Shaping an antibody Fv against a gammaproteobacterial recombinase

The target is a recombinase from Gammaproteobacteria, or possibly one domain of it: MNKADKARFDALTDQGCIVCRLVLSVWTPPDIHHLRSGVGMGQRSGHERTIPLCHTHHQGQWGIHAMGTRAWEAHFGYSEERLLTITNALLRGEQCEA

The starting Fv has a heavy chain (HC) and a light chain (LC): VH: QVQLKESGPGLVAPSQSLSITCTVSGFSLTRYGVNWVRQPPGKGLEWLGMITGSGRTFYNSALKSRLSISKDNSKSQVFLKMNSLHTDDTARYYCARIKGPELDYWGQGTTLTVSS VL: DIQMTQSPASLSASVGETVTITCRASGNIMSYLAWYQQKQGKSPQLLVYYASELADGVPSRFSGSGSGTQYSLKINSLQPEDFGSYYCQHLGSGPRTFGGGTKLEIK

Folding the sequences together gives this model.
């Protein structure tokens, strides 16, 4: 993992779970989730296509891995791509909620 | 080790103002938010409001005109102020840490009595 | 504001029995609900978050369930230490209201 990737992941950790931030207005310690959308057969998501998700929204009963991407996006009303856009805007210091 | 401790005046006359301090340790107020909750004697829990890591505040709509929550991150302190006290404000007051949506650590509470 | 209706207000039960406490929200709260236990003279303690996730150290005889507007806390095989008060709380955006509480007493 190079210096840029480590800096990104540290910044995502400081940002907190993006769903908790947008839906609940709280900071929650996150895991780093690699987007599953936009990955073709035989390809892997790059470290730049990551969003911060807490256990509950990542691996828990209501998490993207447990529900699957389509059901999860329908349930929370955000696509992975939209969340990535918001996450990157927050990293650049752009205006966002909470 | 995460700890929260409330401190306040104990006894206050009606129409006066309340100031309670929540002193925290073991976590940063720049990340974790803090809720305020009260419990009148023999009754249930009532949510008062919260302050987020970024400093945004949210209040119980019925009490909003009388409540103010603020903090000092460098002193690890959160402050609850309530104006125009009346005897119905007699309660035990708690601060609690927000982790995710839940309140995972609570202080022991401090009792406020509003009496002549 | 979301209102939380908790029932029953009080409940008497014997050690070994199974009990269920319910919370009804006035609108969909998307499983953003916690359950707390409060023993006499003590601060509340988290039992369940996100409707069904057990907090660390909580015995498996406790379980939470529900979605939308209807939620339940079930306590299997009651133990002496389970008697006390129980509260649900809405944890979503807006006021984070508590249910009215359920006092669980030994029969």
């Amino acid at each position: 993992m190079n210096k840029a990737d480590k800096a990104r992941f540290d910044a995502l950790t400081d940002q907190g779970c993006i769903v908790c931030r947008l839906v609940l207005s709280v900071w929650t310690p996150p895991d780093i989730h690699h987007l599953r959308s936009g990955v073709g057969m035989g390809q892997r998501s790059g470290h730049e296509r990551t969003i911060p998700l807490c256990h509950t929204h990542h691996q828990g009963q209501w998490g993207i891995h447990a529900m699957g991407t389509r059901a999860w996006e329908a349930h929370f009303g955000y696509s992975e791509e939209r969340l990535l856009t918001i996450t990157n805007a927050l990293l650049r210091g752009e205006q966002c909620e909470a | 080790q995460v700890q929260l401790k409330e401190s306040g005046p104990g006894l206050v006359a009606p129409s006066q103002s309340l100031s309670i301090t929540c002193t925290v340790s073991g976590f940063s107020l720049t990340r974790y938010g803090v809720n305020w909750v009260r419990q009148p004697p023999g009754k249930g829990l009532e949510w008062l409001g919260m302050i987020t890591g970024s400093g945004r505040t949210f209040y119980n709509s019925a009490l909003k005109s009388r409540l103010s929550i603020s903090k000092d991150n460098s002193k690890s302190q959160v402050f609850l102020k309530m104006n125009s006290l009346h005897t119905d404000d007699t309660a035990r007051y708690y601060c609690a840490r927000i982790k995710g949506p839940e309140l995972d650590y609570w202080g022991q509470g401090t009792t406020l009595t509003v009496s002549s | 504001d979301i209102q939380m209706t908790q029932s029953p207000a009080s409940l008497s039960a014997s050690v070994g029995e199974t009990v269920t406490i319910t919370c009804r929200a006035s609108g969909n709260i998307m499983s953003y609900l916690a359950w707390y236990q409060q023993k006499q003279g003590k601060s509340p303690q988290l039992l369940v978050y996100y409707a069904s996730e057990l907090a660390d150290g909580v015995p498996s005889r406790f379980s939470g369930s529900g979605s939308g507007t209807q939620y339940s806390l079930k306590i299997n095989s009651l133990q002496p230490e389970d008697f006390g008060s129980y509260y649900c709380q809405h944890l979503g955006s807006g006021p984070r209201t508590f249910g009215g509480g359920t006092k669980l007493e030994i029969k």

Numbering is sequential along each chain, and residues without an HC or LC label belong to the target. The site has two main patches. One runs from V23 to P29 and, with D14, mostly meets the HC loops. The other, including T56, H57, Q61, W62 and F76, meets the LC loops. All structures and outcomes here are computed by a prediction model, and no binding has been measured.

1. What happens with HC I98T in CDR-H3 and LC Y32P in CDR-L1? Prediction: the variant ranks far lower, and the start remains the working design. Originally, HC I98 rests against V26, while LC Y32 covers V23, L24 and F76 and hydrogen-bonds to H57. The variant cannot be placed reliably. Proline lacks tyrosine's aromatic ring and hydroxyl, and threonine is more polar than isoleucine, so either swap could be responsible.

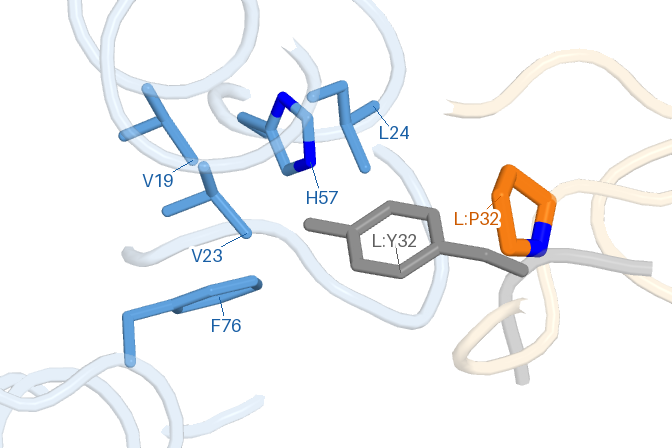
LC Y32P near target V23, L24, H57 and F76, with the old side chain gray, the new one orange and the target's residues blue. Only one of the repeated predictions is pictured each time, with dashes for its possible hydrogen bonds; a bond that most other predictions lack is treated as absent in the text.

2. How does HC G100D, in CDR-H3, fare? Prediction: it is expected to hurt badly and is dropped. The glycine backbone hydrogen-bonds to T28, whereas aspartate yields no dependable complex. The loop may lie too close to the target to accommodate a side chain.

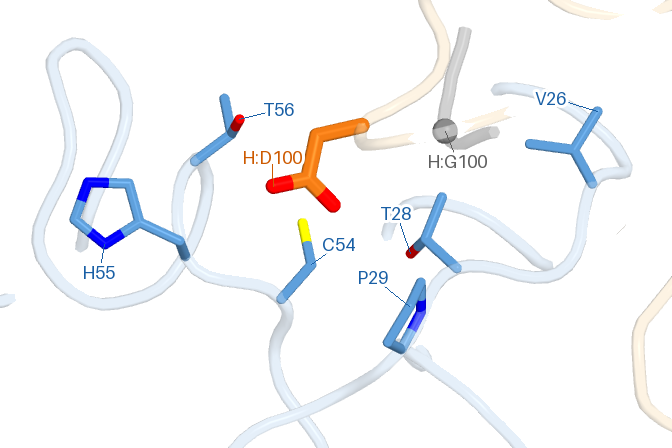
HC G100D among target V26, T28, P29, H55 and T56.

3. What about HC G100L, with HC S54G and HC F58A in CDR-H2? Prediction: binding is far less likely, by the model, so none is kept. No clear docking emerges. HC S54 has no steady contact to lose, but alanine removes the HC F58 ring that lies against S25. Crowding at HC position 100 would fit both leucine and aspartate, although this variant does not isolate it.

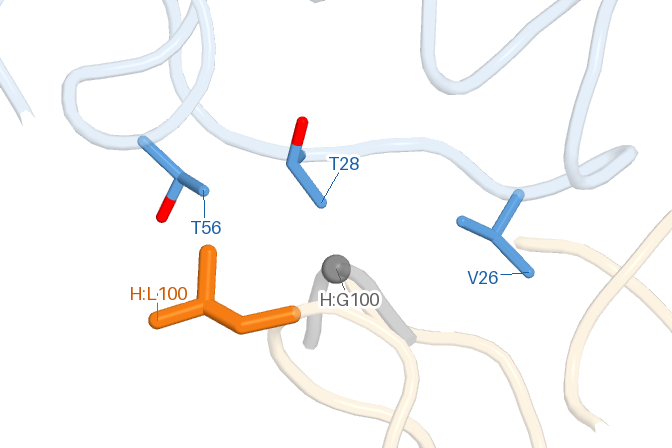
HC G100L beside target V26, T28 and T56.

4. Does HC I98V, in CDR-H3, make a difference? Prediction: the rank is about the same, and isoleucine stays. Both branched, nonpolar side chains touch V26, so isoleucine's extra carbon appears dispensable.

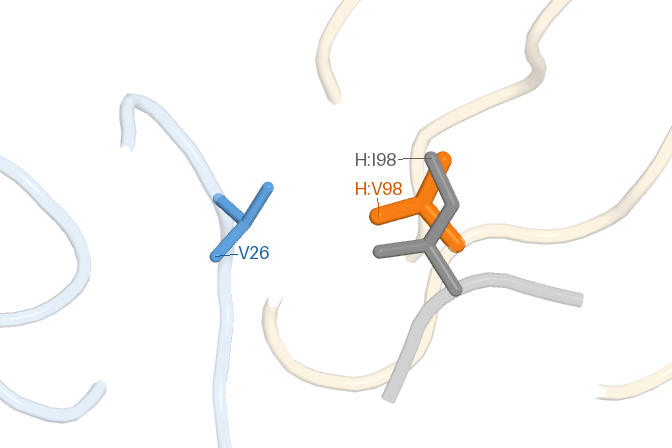
HC I98V beside target V26.

5. What does HC K99G do, one step along the loop? Prediction: it ranks higher and becomes the working design. Lysine leans on P29, while glycine only grazes W27, T28 and P29. Two hydrogen bonds also disappear, from HC G100 to T28 and from LC R96 to the L24 backbone. These contacts do not explain the gain; perhaps a long, charged side chain is costly here.

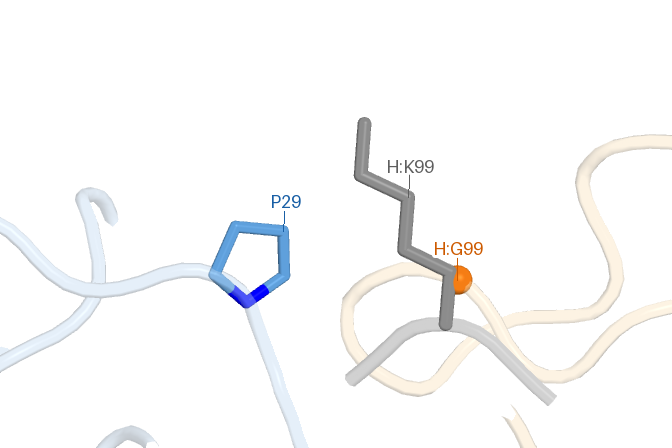
HC K99G beside target P29.

6. How do LC E53D in CDR-L2 and LC S93G in CDR-L3 compare? Prediction: there is little change, and neither is adopted. The glutamate touches Q61 and hydrogen-bonds to its backbone; the shorter aspartate makes just a hydrogen bond to that residue. Glycine exchanges serine's contact with L24 for a backbone hydrogen bond to S25. The trades may roughly cancel.

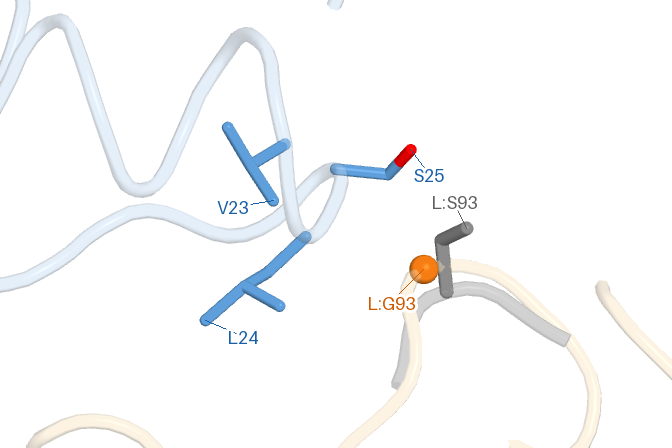
LC S93G near target V23, L24 and S25.

7. What follows from HC G33A in CDR-H1 and LC S31A in CDR-L1? Prediction: computed binding is stronger, and both carry forward. Neither old residue has a steady contact in the working design. Now LC A31 sits against W62 and HC A33 brushes V26, while the LC M30 backbone hydrogen-bonds to H75 and LC Y32 regains contact with F76. Methyl groups plausibly suit these nonpolar neighbours, but the credit cannot be divided.

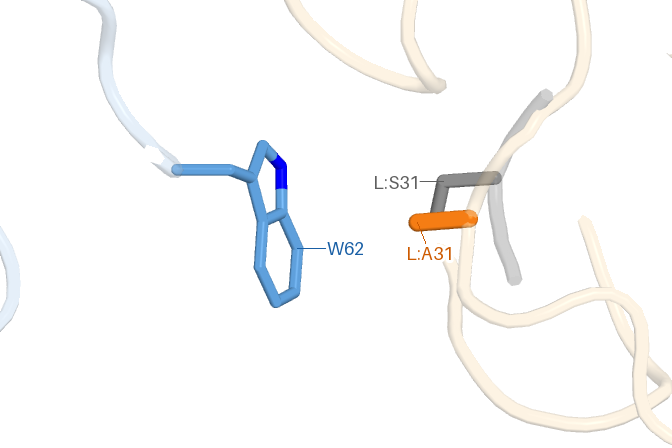
LC S31A beside target W62.

8. Does LC M30L, in CDR-L1, matter? Prediction: it ranks about level, so methionine remains. Methionine touches F76 and bonds to H75 through its backbone, whereas leucine simply rests against H75. One nonpolar side chain seems about as suitable as the other.

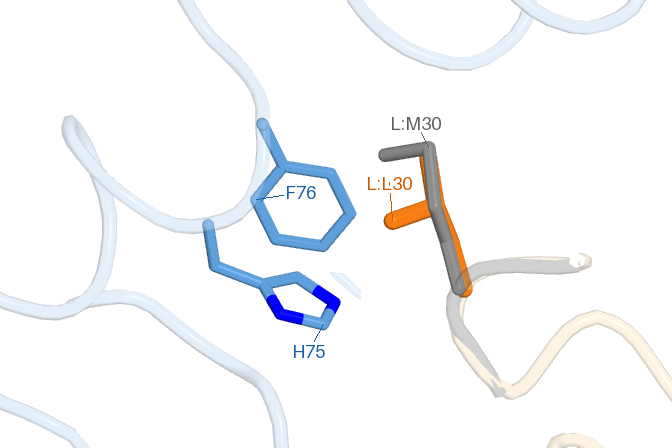
LC M30L beside target H75 and F76.

9. What if CDR-H3 takes HC G99N? Prediction: it is expected neither to help nor to hurt, and glycine stays. Asparagine only skims T28 and P29. The HC G100 backbone bond moves from T56 to T28, and HC P101 shifts from L24 to T56. L24 also loses LC S93 but recovers its bond with LC R96. The tie suggests that variant 5 benefits from removing lysine more than from anything unique to glycine.

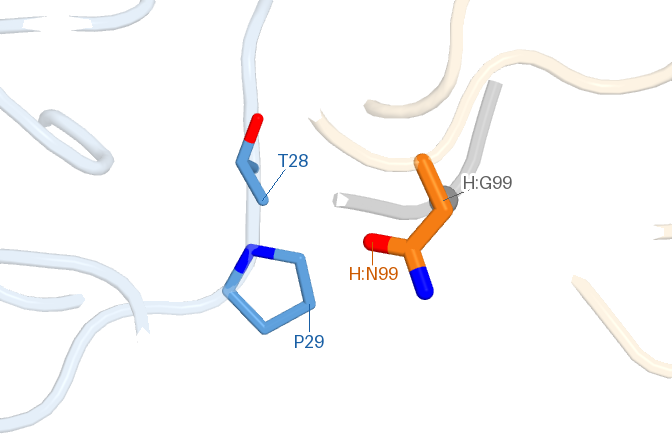
HC G99N near target T28 and P29.

10. How does LC Y50D, in CDR-L2, turn out? Prediction: the variant is more likely to bind, by the model, and becomes the working design. Tyrosine spreads over T56, W62 and F76. Aspartate keeps the T56 contact and the backbone bond to W62, and adds a hydrogen bond to T56. Elsewhere, LC S67 meets W62 and LC R96 bonds to the L24 backbone, while HC Y32 leaves P29, LC S93 leaves L24 and LC S52 loses a bond to W62. A short hydrogen-bond acceptor may suit the threonine better than a bulky ring does.

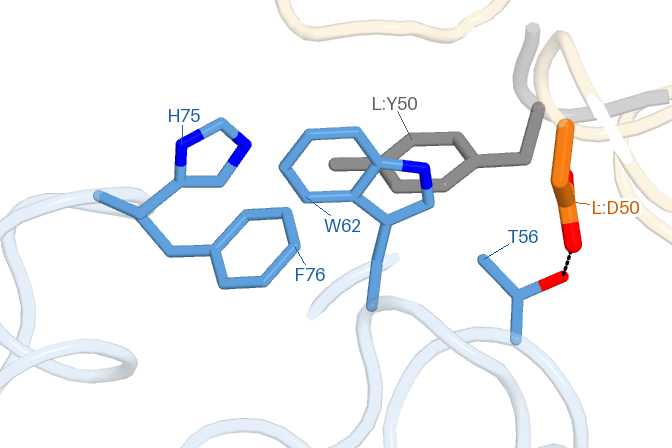
LC Y50D among target T56, W62, H75 and F76.

11. What comes of LC M30L with LC Y49R in the framework and LC S52D in CDR-L2? Prediction: modelled binding is far weaker, and the set is discarded. Beforehand, LC M30 contacts H75 and F76, LC Y49 hardly reaches H55, and LC S52 hydrogen-bonds to Q61. Afterwards, the placement is too uncertain to read. Since leucine is tolerated in variant 8, suspicion falls on the new charges.

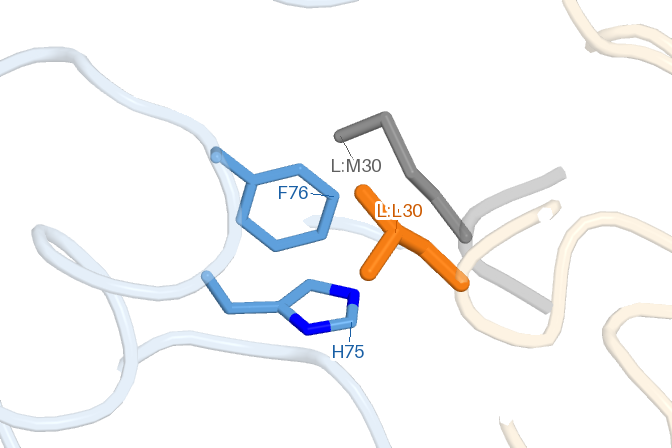
LC M30L near target H75 and F76, with the variant laid onto the earlier design's pose.

12. Where do HC Y32F, HC F58I and LC S52P, spread over three CDRs, leave the design? Prediction: it ranks lower, so the working design stands. Phenylalanine keeps W27 and adds P29, but isoleucine loses S25, and proline touches Q61 without serine's hydrogen bond. L24 gains contact with LC S93 and loses its bond to LC R96. The losses may outweigh the added packing, though no single swap can be blamed.

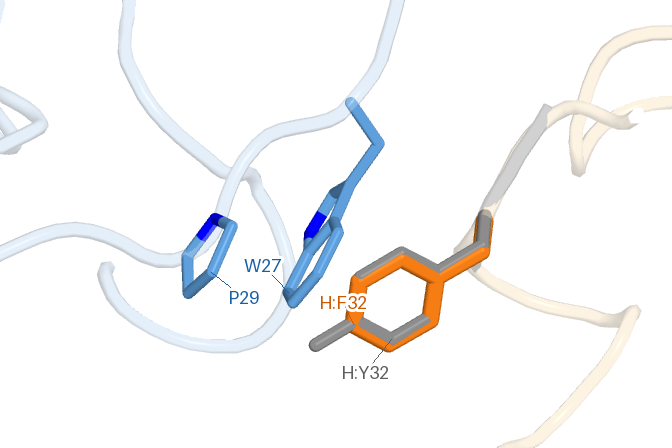
HC Y32F beside target W27 and P29.

13. How does LC M30L alone behave now that LC D50 is present? Prediction: expected binding is essentially unchanged, and the swap is not kept. Leucine preserves both the packing and the backbone bond at H75 but gives up F76, suggesting that this position's reach to F76 matters little.

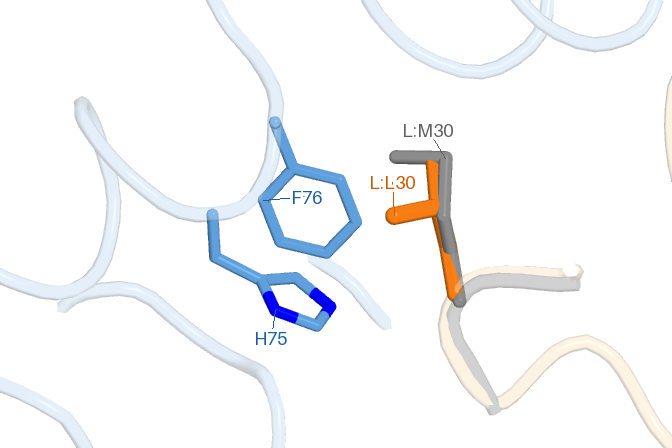
LC M30L next to target H75 and F76.

14. What is the effect of HC R31L and LC Y32L, in each chain's first CDR? Prediction: the pair ranks far lower and is set aside. No trustworthy complex results. HC R31 forms a salt bridge with D14 and lies against W27, while LC Y32 contacts L24, H57 and F76. Leucine can supply neither the salt bridge nor tyrosine's hydrogen bond to H57, so either loss could matter.

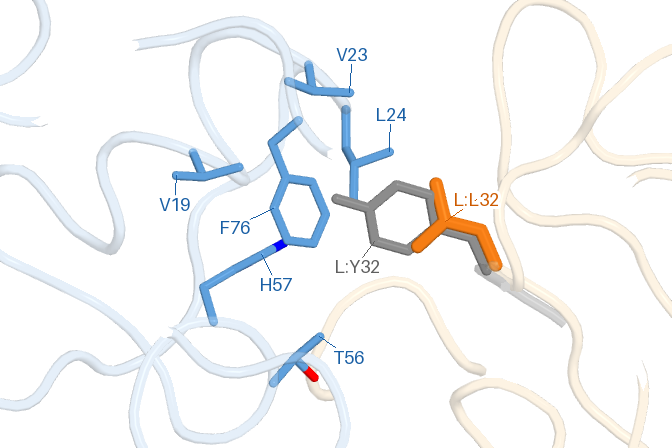
LC Y32L near target V23, L24, H57 and F76, with the variant laid onto the earlier design's pose.

15. What do LC Y49R and LC S52D do by themselves? Prediction: they are expected to hurt greatly and are not adopted. The light touch of LC Y49 on H55 and the bond from LC S52 to Q61 give way to an unresolved interface. This pair is enough to cause a drop like that of variant 11, but it does not reveal which member matters.

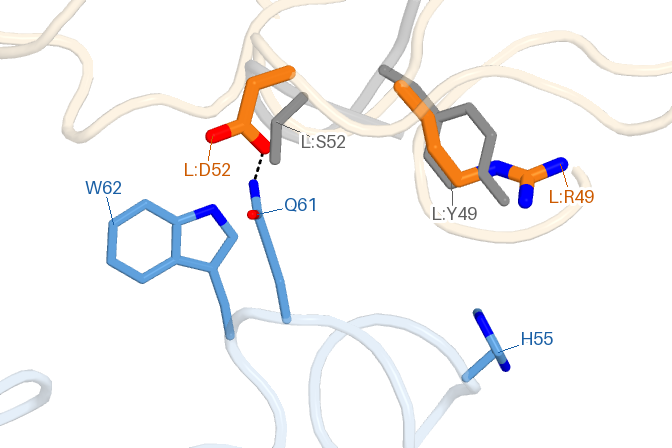
LC S52D and LC Y49R near target H55, Q61 and W62.

16. And LC M30L and LC Y49R with LC L91V in CDR-L3? Prediction: the variant ranks higher, and all three are kept. Arginine hydrogen-bonds to T56, where tyrosine only brushes H55. LC L30 holds H75 but not F76, and LC V91, like the leucine it replaces, scarcely meets L24. LC E53 moves from Q61 to H55, LC S93 bonds to the V23 backbone, and LC R96 loses its L24 bond. The arginine's bond may contribute, though no swap is isolated. Its acceptance here points to LC S52D, alone or paired with it, as the likely problem in variants 11 and 15.

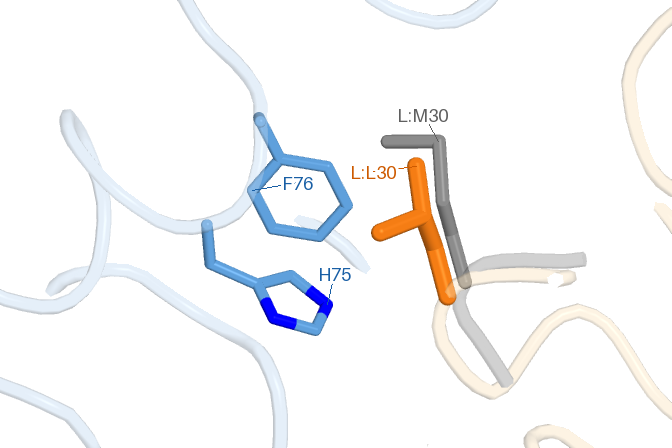
LC M30L alongside target H75 and F76.

Variant 16 is the best design overall, ranking far above the start with a confidently predicted interface. It carries HC G33A, HC K99G, LC M30L, LC S31A, LC Y49R, LC Y50D and LC L91V.

Its sequence is: VH: QVQLKESGPGLVAPSQSLSITCTVSGFSLTRYAVNWVRQPPGKGLEWLGMITGSGRTFYNSALKSRLSISKDNSKSQVFLKMNSLHTDDTARYYCARIGGPELDYWGQGTTLTVSS VL: DIQMTQSPASLSASVGETVTITCRASGNILAYLAWYQQKQGKSPQLLVRDASELADGVPSRFSGSGSGTQYSLKINSLQPEDFGSYYCQHVGSGPRTFGGGTKLEIK

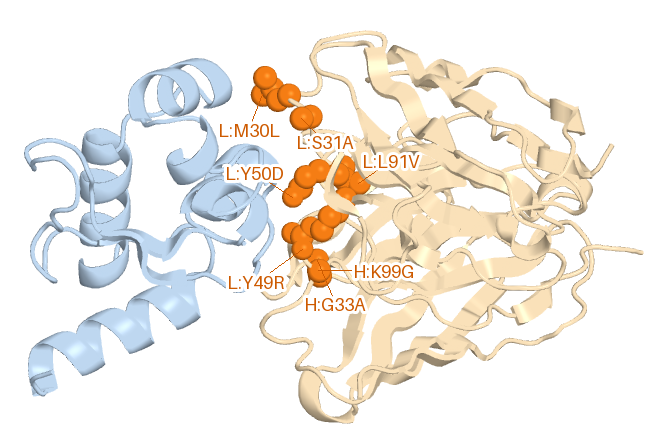
The whole final complex, with the target pale blue, the binder pale orange and side chains that differ from the start as orange spheres.

On the first patch, the predictions favor nonpolar and aromatic packing: HC P101 on L24, HC F58 on S25, HC M50 and HC I98 on V26, and HC Y32 on W27. Valine also serves at HC position 98. Arginines add salt bridges, from HC R31 to D14 and, in the final model, from HC R56 to E97.

On the second patch, they favor tyrosine at LC position 32, linking H57 and F76 to L24, with a small LC A31 against W62 and methionine or leucine at LC position 30 beside H75. Polar side chains complete the fit, with LC D50 and LC R49 bonding to T56, LC S52 to Q61 and LC E53 to H55.

The predictions argue against lysine at HC position 99 and against replacing the glycine at HC position 100. Less directly, because the evidence comes from combined swaps, they also discourage aspartate or proline at LC position 52 and the loss of LC Y32, HC R31 or HC F58.